# Fitting a minibinder to RecX, mutation by mutation

This site on the regulatory protein RecX, from a Flavobacteriales bacterium, poses a problem of mixed chemistry. Its helices bristle with positively charged arginines and lysines, interspersed with aromatic rings and a methionine. A binder has to accommodate both kinds of surface while competing with water for every polar group.

The target sequence, which may be one domain of the protein: MSQQDLDRNLERAKRYCARQERAHQEVRDKLYQWGLHRGDVEGLLSRLISDGFLNESRFAEHYAVSKLRQKGWGRMKIEHMLRAKKVSLPCIRLALDAIDQNEYWEVLDQQLRRSWERTHARTGVRREGLVKRYLMSRGFEDEAIEEALTRLKETGEP

The starting design, a helical minibinder of 93 residues: GKGGLSKSQQRLLKALAKEILDLVKEMQDDDLDIAEAKETFAEIQELFEEALKAAKGNKAMREFFKDLYRYIKKEYKRYIKQLKKKDAEDDEE

Here is the predicted structure of the unmutated complex.
Amino acid sequence: MSQQDLDRNLERAKRYCARQERAHQEVRDKLYQWGLHRGDVEGLLSRLISDGFLNESRFAEHYAVSKLRQKGWGRMKIEHMLRAKKVSLPCIRLALDAIDQNEYWEVLDQQLRRSWERTHARTGVRREGLVKRYLMSRGFEDEAIEEALTRLKETGEP
Amino acid sequence: GKGGLSKSQQRLLKALAKEILDLVKEMQDDDLDIAEAKETFAEIQELFEEALKAAKGNKAMREFFKDLYRYIKKEYKRYIKQLKKKDAEDDEE
Repeated sequence: MSQQDLDRNLERAKRYCARQERAHQEVRDKLYQWGLHRGDVEGLLSRLISDGFLNESRFAEHYAVSKLRQKGWGRMKIEHMLRAKKVSLPCIRLALDAIDQNEYWEVLDQQLRRSWERTHARTGVRREGLVKRYLMSRGFEDEAIEEALTRLKETGEP
Repeated sequence: GKGGLSKSQQRLLKALAKEILDLVKEMQDDDLDIAEAKETFAEIQELFEEALKAAKGNKAMREFFKDLYRYIKKEYKRYIKQLKKKDAEDDEE
């Protein structure tokens, strides 16, 4: 590919990255779609990183906070999806650690209350089992769910 | 119990069907990307495998889950095509 073609693709990639935070693999895949080969793809990717257009730690943190707030996903589901996007384990751990713990509890409690209300026709251990299964599928940790259930029962919430 | 399924097995199958349909609704959310949709469908496939194991020996229930899977797989393929088309349109200037 000519240097002129590489320069055009670099500017195109900068605009692509400027529209939203992107994982490295998402940009890599887009460059392949544009017809670039591996050497040029990795070169442009490296340039985007060094110029600050692409930052996987920044992407992962934004992703984790956004998915918690918008989808009510717990840490395990957020991690699973970040792994599917080929985000590195260190970036994933930093992003999950950056989640505000009070906000995490607030979202978990909200999800728990919604699930509890939807299961009001059930009682006792069966109701708790259904709620726990649902919250685990949303990616919340077993220990966090059990603690949240204890708080719900102490407040006498329906 | 009924149809060779215990009450415990019947409750499990009902819960699995609900969980599958909840994941299908999540997959159809407009803000899921291709990677997220693929992983959500993988979760759906695991639930179908569990449901078919739990429905062993009940022909009607196994056919219900097999028919539901065929429908959901067709919807998944259509949704993935839509996401790929949208992705291609987004990179045009």

Every structure and every effect on binding described here comes from computation, not from an experiment. Each mutant is made from the best design so far, the incumbent, and compared with it.

## 1. Glu36 to Gln and Glu39 to Tyr

Problem: In binder helix 2, Glu36 hydrogen-bonds to target Tyr63, forms a salt bridge with Lys67 and rests against Met81 and Lys85. Binder Glu39 hydrogen-bonds to target His80 and lies against Met81 and Ala84. What happens when they become Gln and Tyr?

Solution: Predicted binding is far weaker, and the binder cannot be placed reliably. Losing the acids is a plausible cause, but the two mutations cannot be judged separately.

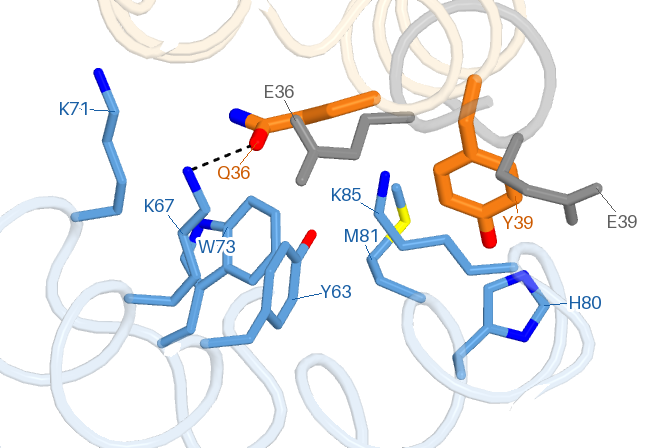
Glu36 to Gln and Glu39 to Tyr near target Tyr63, Lys67 and His80, with old side chains gray, new ones orange and target residues blue. These views use one predicted model apiece and draw its polar contacts as dashes; the text follows the consensus of the predictions, so the two can differ.

## 2. Glu39 to Arg

Problem: What if only binder Glu39 changes, offering target His80 an arginine in place of an acid?

Solution: The mutant comes out far behind in the prediction, with no dependable pose. Arginine cannot accept a hydrogen bond as glutamate can, and nearby target lysines may repel it.

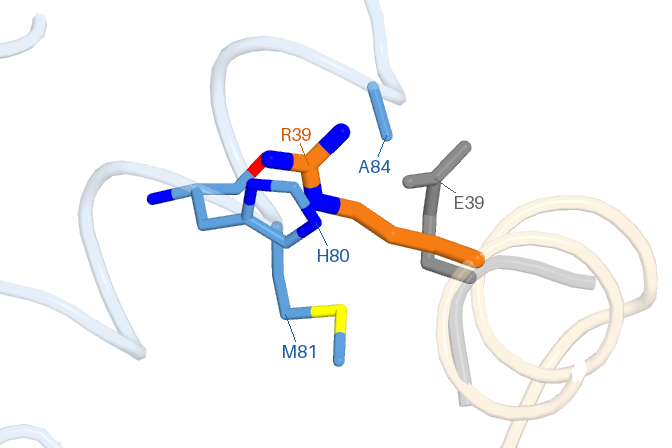
Glu39 to Arg, overlaid on the earlier pose, with target His80, Met81 and Ala84.

## 3. Thr40 to Trp

Problem: Thr40, in binder helix 2, only grazes target Met81. How does a large tryptophan fare here?

Solution: It is predicted to diminish binding. Trp40 still only grazes Met81. Elsewhere, binder Asp30 settles against target Lys71, while binder Glu26 loses its hydrogen bond to target Trp73. The bulk may shift the interface without adding useful packing of its own.

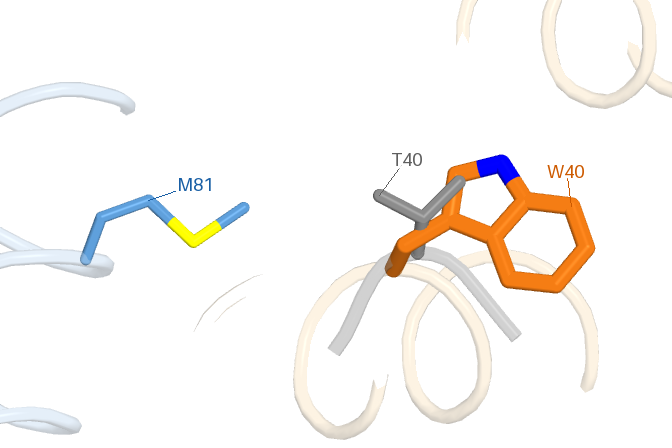
Thr40 to Trp beside target Met81.

## 4. Glu39 to Ser

Problem: Binder Glu39 reaches target His80, Met81 and Ala84. What does a small, polar serine do in its place?

Solution: Predicted binding is weaker. Ser39 merely brushes target Lys77 and Met81, and the salt bridges from binder Glu19 to target Arg133 and binder Glu26 to target Lys77 disappear. Serine is probably too short to reach His80.

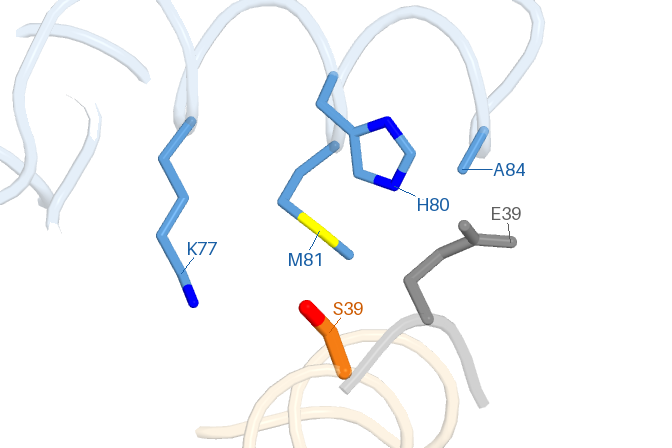
Glu39 to Ser with target Lys77, His80, Met81 and Ala84.

## 5. Arg11 to Gln and Leu16 to Lys

Problem: In binder helix 1, Arg11 lies against the similarly charged target Arg126, and Leu16 skims target Arg133. What follows from making them Gln and Lys?

Solution: Predicted binding is essentially unchanged, so the incumbent stays. Gln11 hardly reaches Arg126, and Lys16 finds no lasting partner. Any relief from repulsion may be offset by losses elsewhere, including the hydrogen bond from binder Glu26 to target Trp73.

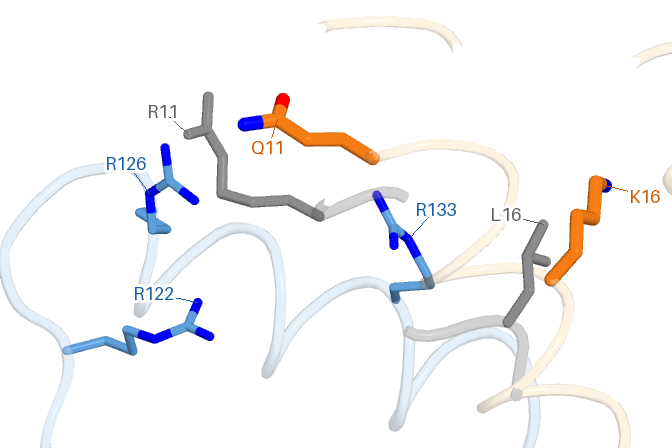
Arg11 to Gln and Leu16 to Lys with target Arg122, Arg126 and Arg133.

## 6. Ala15 to Met and Asp87 to Arg

Problem: Ala15, in binder helix 1, lightly touches target Leu130, while Asp87, in binder helix 3, forms a salt bridge with target Lys30. How do Met and Arg compare?

Solution: The pair is predicted to diminish binding sharply, and no trustworthy pose emerges. A positive charge facing Lys30 is a likely cause, though the methionine may contribute.

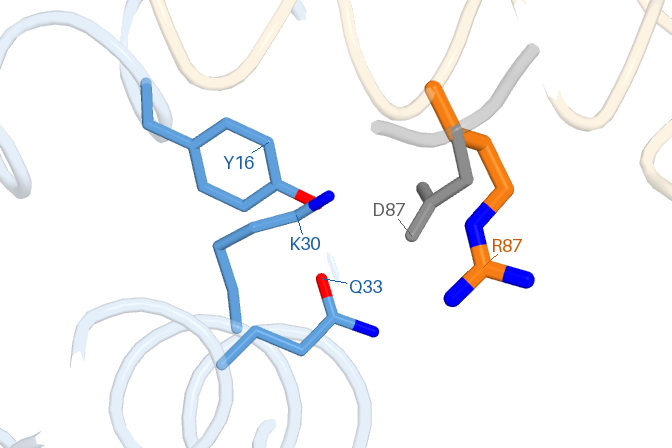
Asp87 to Arg with target Tyr16, Lys30 and Gln33.

## 7. Asp29 to Leu and Glu93 to Lys

Problem: Asp29, in binder helix 1, pairs with target Lys71, and the binder's terminal Glu93 pairs with target Arg15. What if they become Leu and Lys?

Solution: The mutant comes out about level in the prediction and is not kept. Neither new residue holds a steady contact, which suggests that these particular salt bridges contribute little.

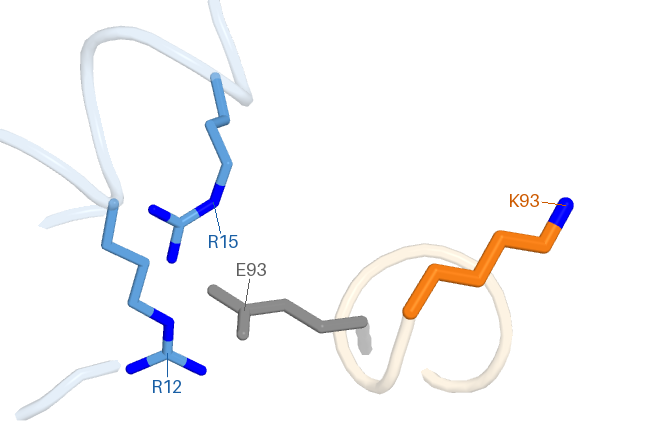
Glu93 to Lys with target Arg12 and Arg15.

## 8. Asp33 to Trp

Problem: Asp33, in the loop before binder helix 2, forms a salt bridge with target Lys85. What does tryptophan do here?

Solution: Predicted binding is much weaker, and the binder's placement becomes uncertain. The lost charge, the added bulk or a changed loop shape could each be responsible.

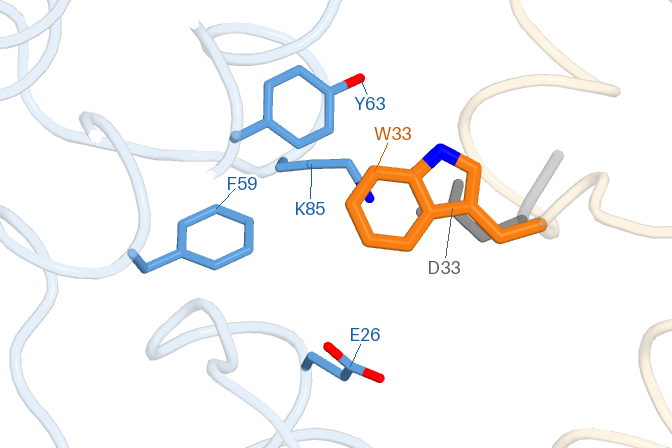
Asp33 to Trp, overlaid on the earlier pose, with target Phe59, Tyr63 and Lys85.

## 9. Glu43 to Arg

Problem: Glu43, in binder helix 2, forms a salt bridge with target Lys77. What happens when arginine reverses its charge?

Solution: The mutant comes out ahead in the prediction and becomes the incumbent. Arg43 has no persistent partner on the target, so the contacts do not explain the gain.

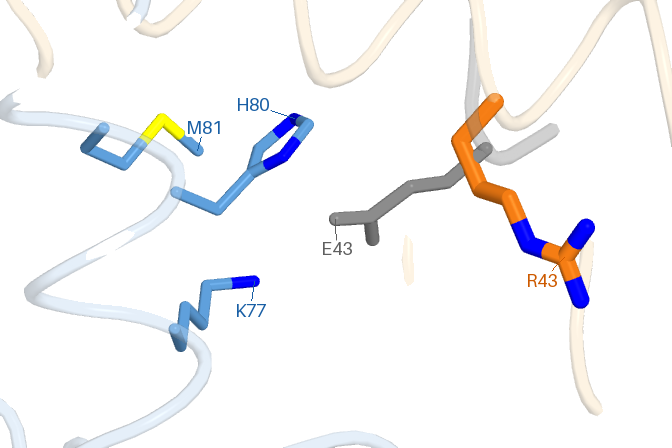
Glu43 to Arg with target Lys77, His80 and Met81.

## 10. Leu32 to Arg

Problem: The binder's loop residue Leu32 rests against target Trp73. How does arginine compare beside that ring?

Solution: Predicted binding is weaker. Arg32 makes no stable contact, and binder Glu36 loses its packing against target Met81. Leucine's nonpolar contact probably helps seat the loop and the adjoining helix.

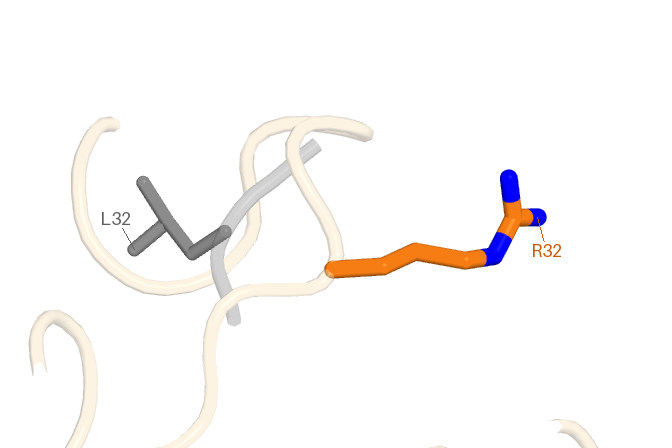
Leu32 to Arg, with the old binder overlaid on the new pose and no target residue close enough to draw.

## 11. Asp87 to Phe

Problem: Binder Asp87 pairs with target Lys30. What if it alone changes, to an uncharged phenylalanine?

Solution: This mutant falls far behind in the prediction and cannot be positioned with confidence. Together with mutant 6, it suggests that the acid facing Lys30 matters.

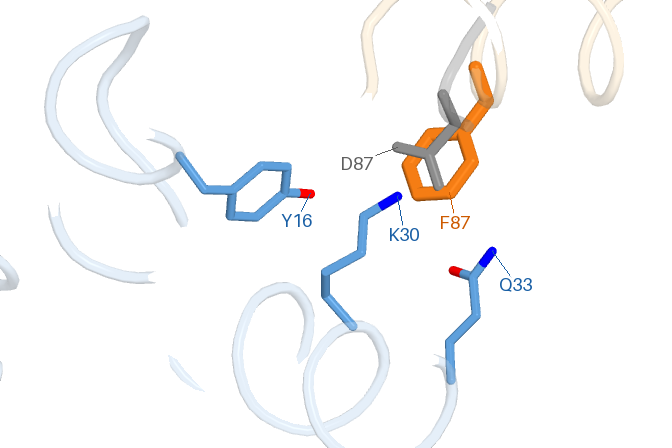
Asp87 to Phe with target Tyr16, Lys30 and Gln33.

## 12. Asp91 to Asn

Problem: Asp91, in binder helix 3, nestles against target Lys30 and Trp34, with a salt bridge to the first and a hydrogen bond to the second. What does asparagine, similar in shape but neutral, do?

Solution: It is predicted to diminish binding greatly. Asn91 keeps the Trp34 contacts and adds hydrogen bonds to target Gln33 and, through backbone, Arg12. However, the salt bridge goes, as does binder Asp90's backbone hydrogen bond with target Arg19. The new hydrogen bonds apparently cannot replace the charge.

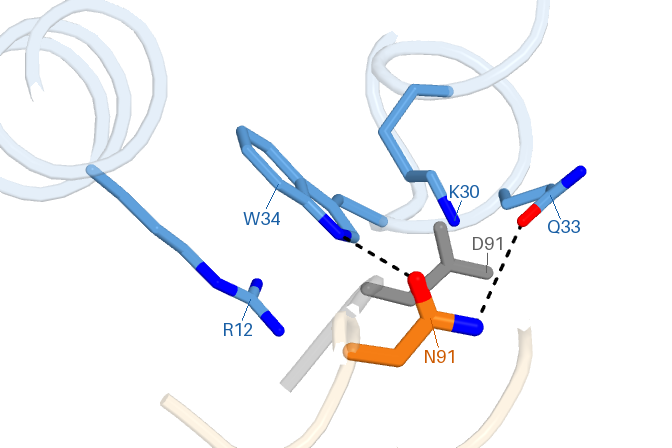
Asp91 to Asn, with the old binder overlaid on the new pose, near target Arg12, Lys30, Gln33 and Trp34.

## 13. Ser8 to Asp and Glu93 to Asp

Problem: Ser8, in binder helix 1, has no regular target partner. In the incumbent, Glu93 holds target Arg19 through a salt bridge and a backbone hydrogen bond. What if both become aspartate?

Solution: Predicted binding is stronger, and both mutations join Arg43 in the incumbent. Asp8 remains unpartnered, Asp93 only brushes target Arg15 and Arg19, and binder Glu26 gains packing against target Trp73. Extra negative charge may suit this positive target, but neither mutation can be credited alone.

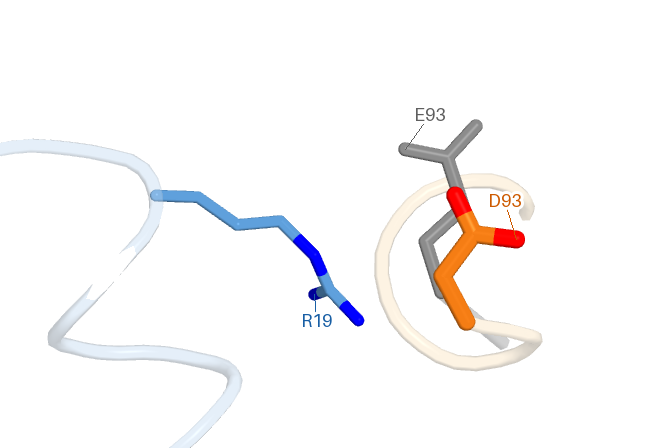
Glu93 to Asp beside target Arg19.

## 14. Ala35 to Asp

Problem: Ala35, in binder helix 2, just reaches target Lys85. How does aspartate fare there?

Solution: The mutation is predicted to boost binding and is carried forward. Asp35 lies against Lys85 and forms a salt bridge with it. That pairing probably outweighs the packing lost between binder Glu36 and this lysine, and between binder Glu26 and target Trp73.

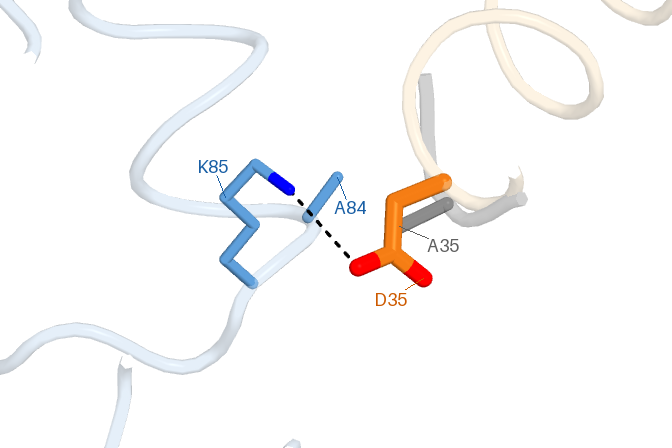
Ala35 to Asp with target Ala84 and Lys85.

## 15. Glu39 to Trp

Problem: Binder Glu39 hydrogen-bonds to target His80 and sits against His80, Met81 and Ala84. What happens when tryptophan is offered to this patch?

Solution: The mutant lands far behind in the prediction. Trp39 covers the same residues but lacks the hydrogen bond. Binder Asp30 gains contacts with target Lys71 and Arg138, while binder Glu26 loses its bond to target Trp73. Taken together, the replacements at position 39 suggest a need for glutamate's combination of reach and carboxylate.

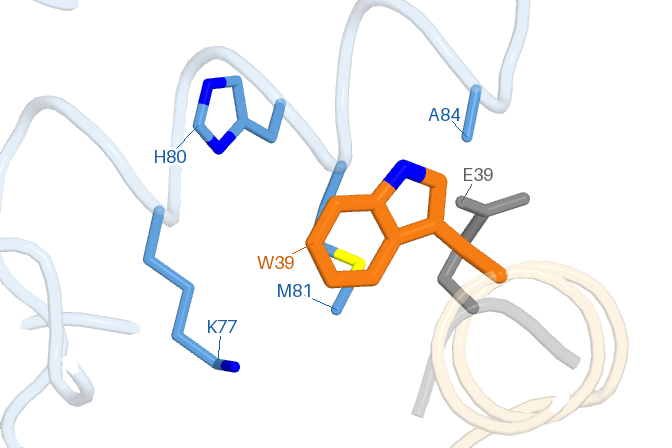
Glu39 to Trp with target Lys77, His80, Met81 and Ala84.

## 16. Arg11 to Glu and Leu47 to Phe

Problem: Binder Arg11 sits near the positive target Arg126, and Leu47, in binder helix 2, has no consistent target contact. What comes of making them Glu and Phe?

Solution: Predicted binding is weaker, so the incumbent stands. Glu11 forms a salt bridge with Arg126, and Phe47 grazes target Arg133 and Ser137. These contacts do not explain the setback, and either mutation could be responsible.

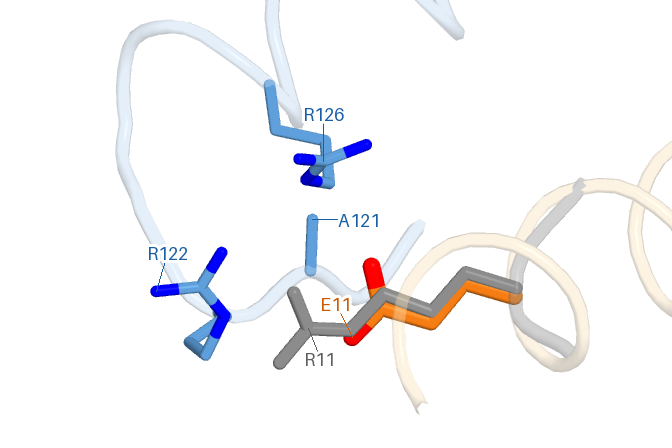
Arg11 to Glu, with the old binder overlaid on the new pose, near target Ala121, Arg122 and Arg126.

## What RecX wants from a binder

The best design is mutant 14, which carries Ser8 to Asp, Ala35 to Asp, Glu43 to Arg and Glu93 to Asp. It comes out far ahead of the start in the prediction, with a confidently modelled interface.

Its sequence: GKGGLSKDQQRLLKALAKEILDLVKEMQDDDLDIDEAKETFARIQELFEEALKAAKGNKAMREFFKDLYRYIKKEYKRYIKQLKKKDAEDDED

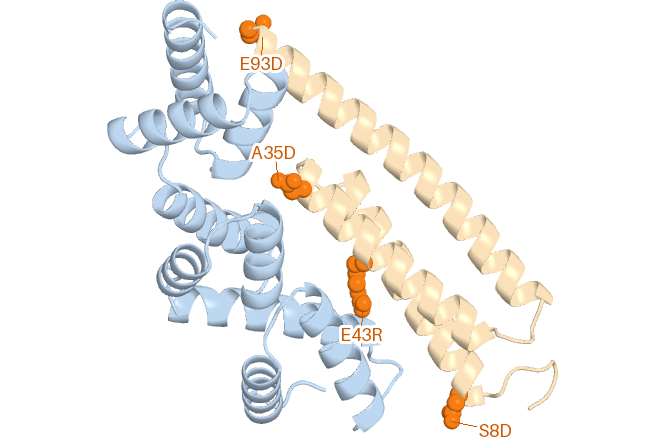
The whole final complex, with the target pale blue, the binder pale orange and side chains that differ from the start as orange spheres.

The predictions favor precisely placed acids. In the binder's loop and helix 2, these are Asp33 and Asp35 facing target Lys85, and Glu39 reaching target His80. In binder helix 3, they are Asp87 and Asp91 near target Lys30 and Trp34. The predictions also favor a nonpolar Leu32 against target Trp73.

Binder Glu36, which engages target Tyr63 and Lys67, looks worth keeping, although it is never mutated alone. Binder Glu19 and Glu26 form modelled salt bridges, the first with target Arg133 and the second with Lys77 and Arg138, but their importance is untested.

Not every charge pair counts: those at binder positions 29 and 93 appear dispensable, and position 43 does better in the prediction with arginine. The changes to avoid, on this computed evidence, are neutralizing or reversing the key acids, putting arginine at position 32, and placing large aromatic rings at positions 33, 39, 40 or 87.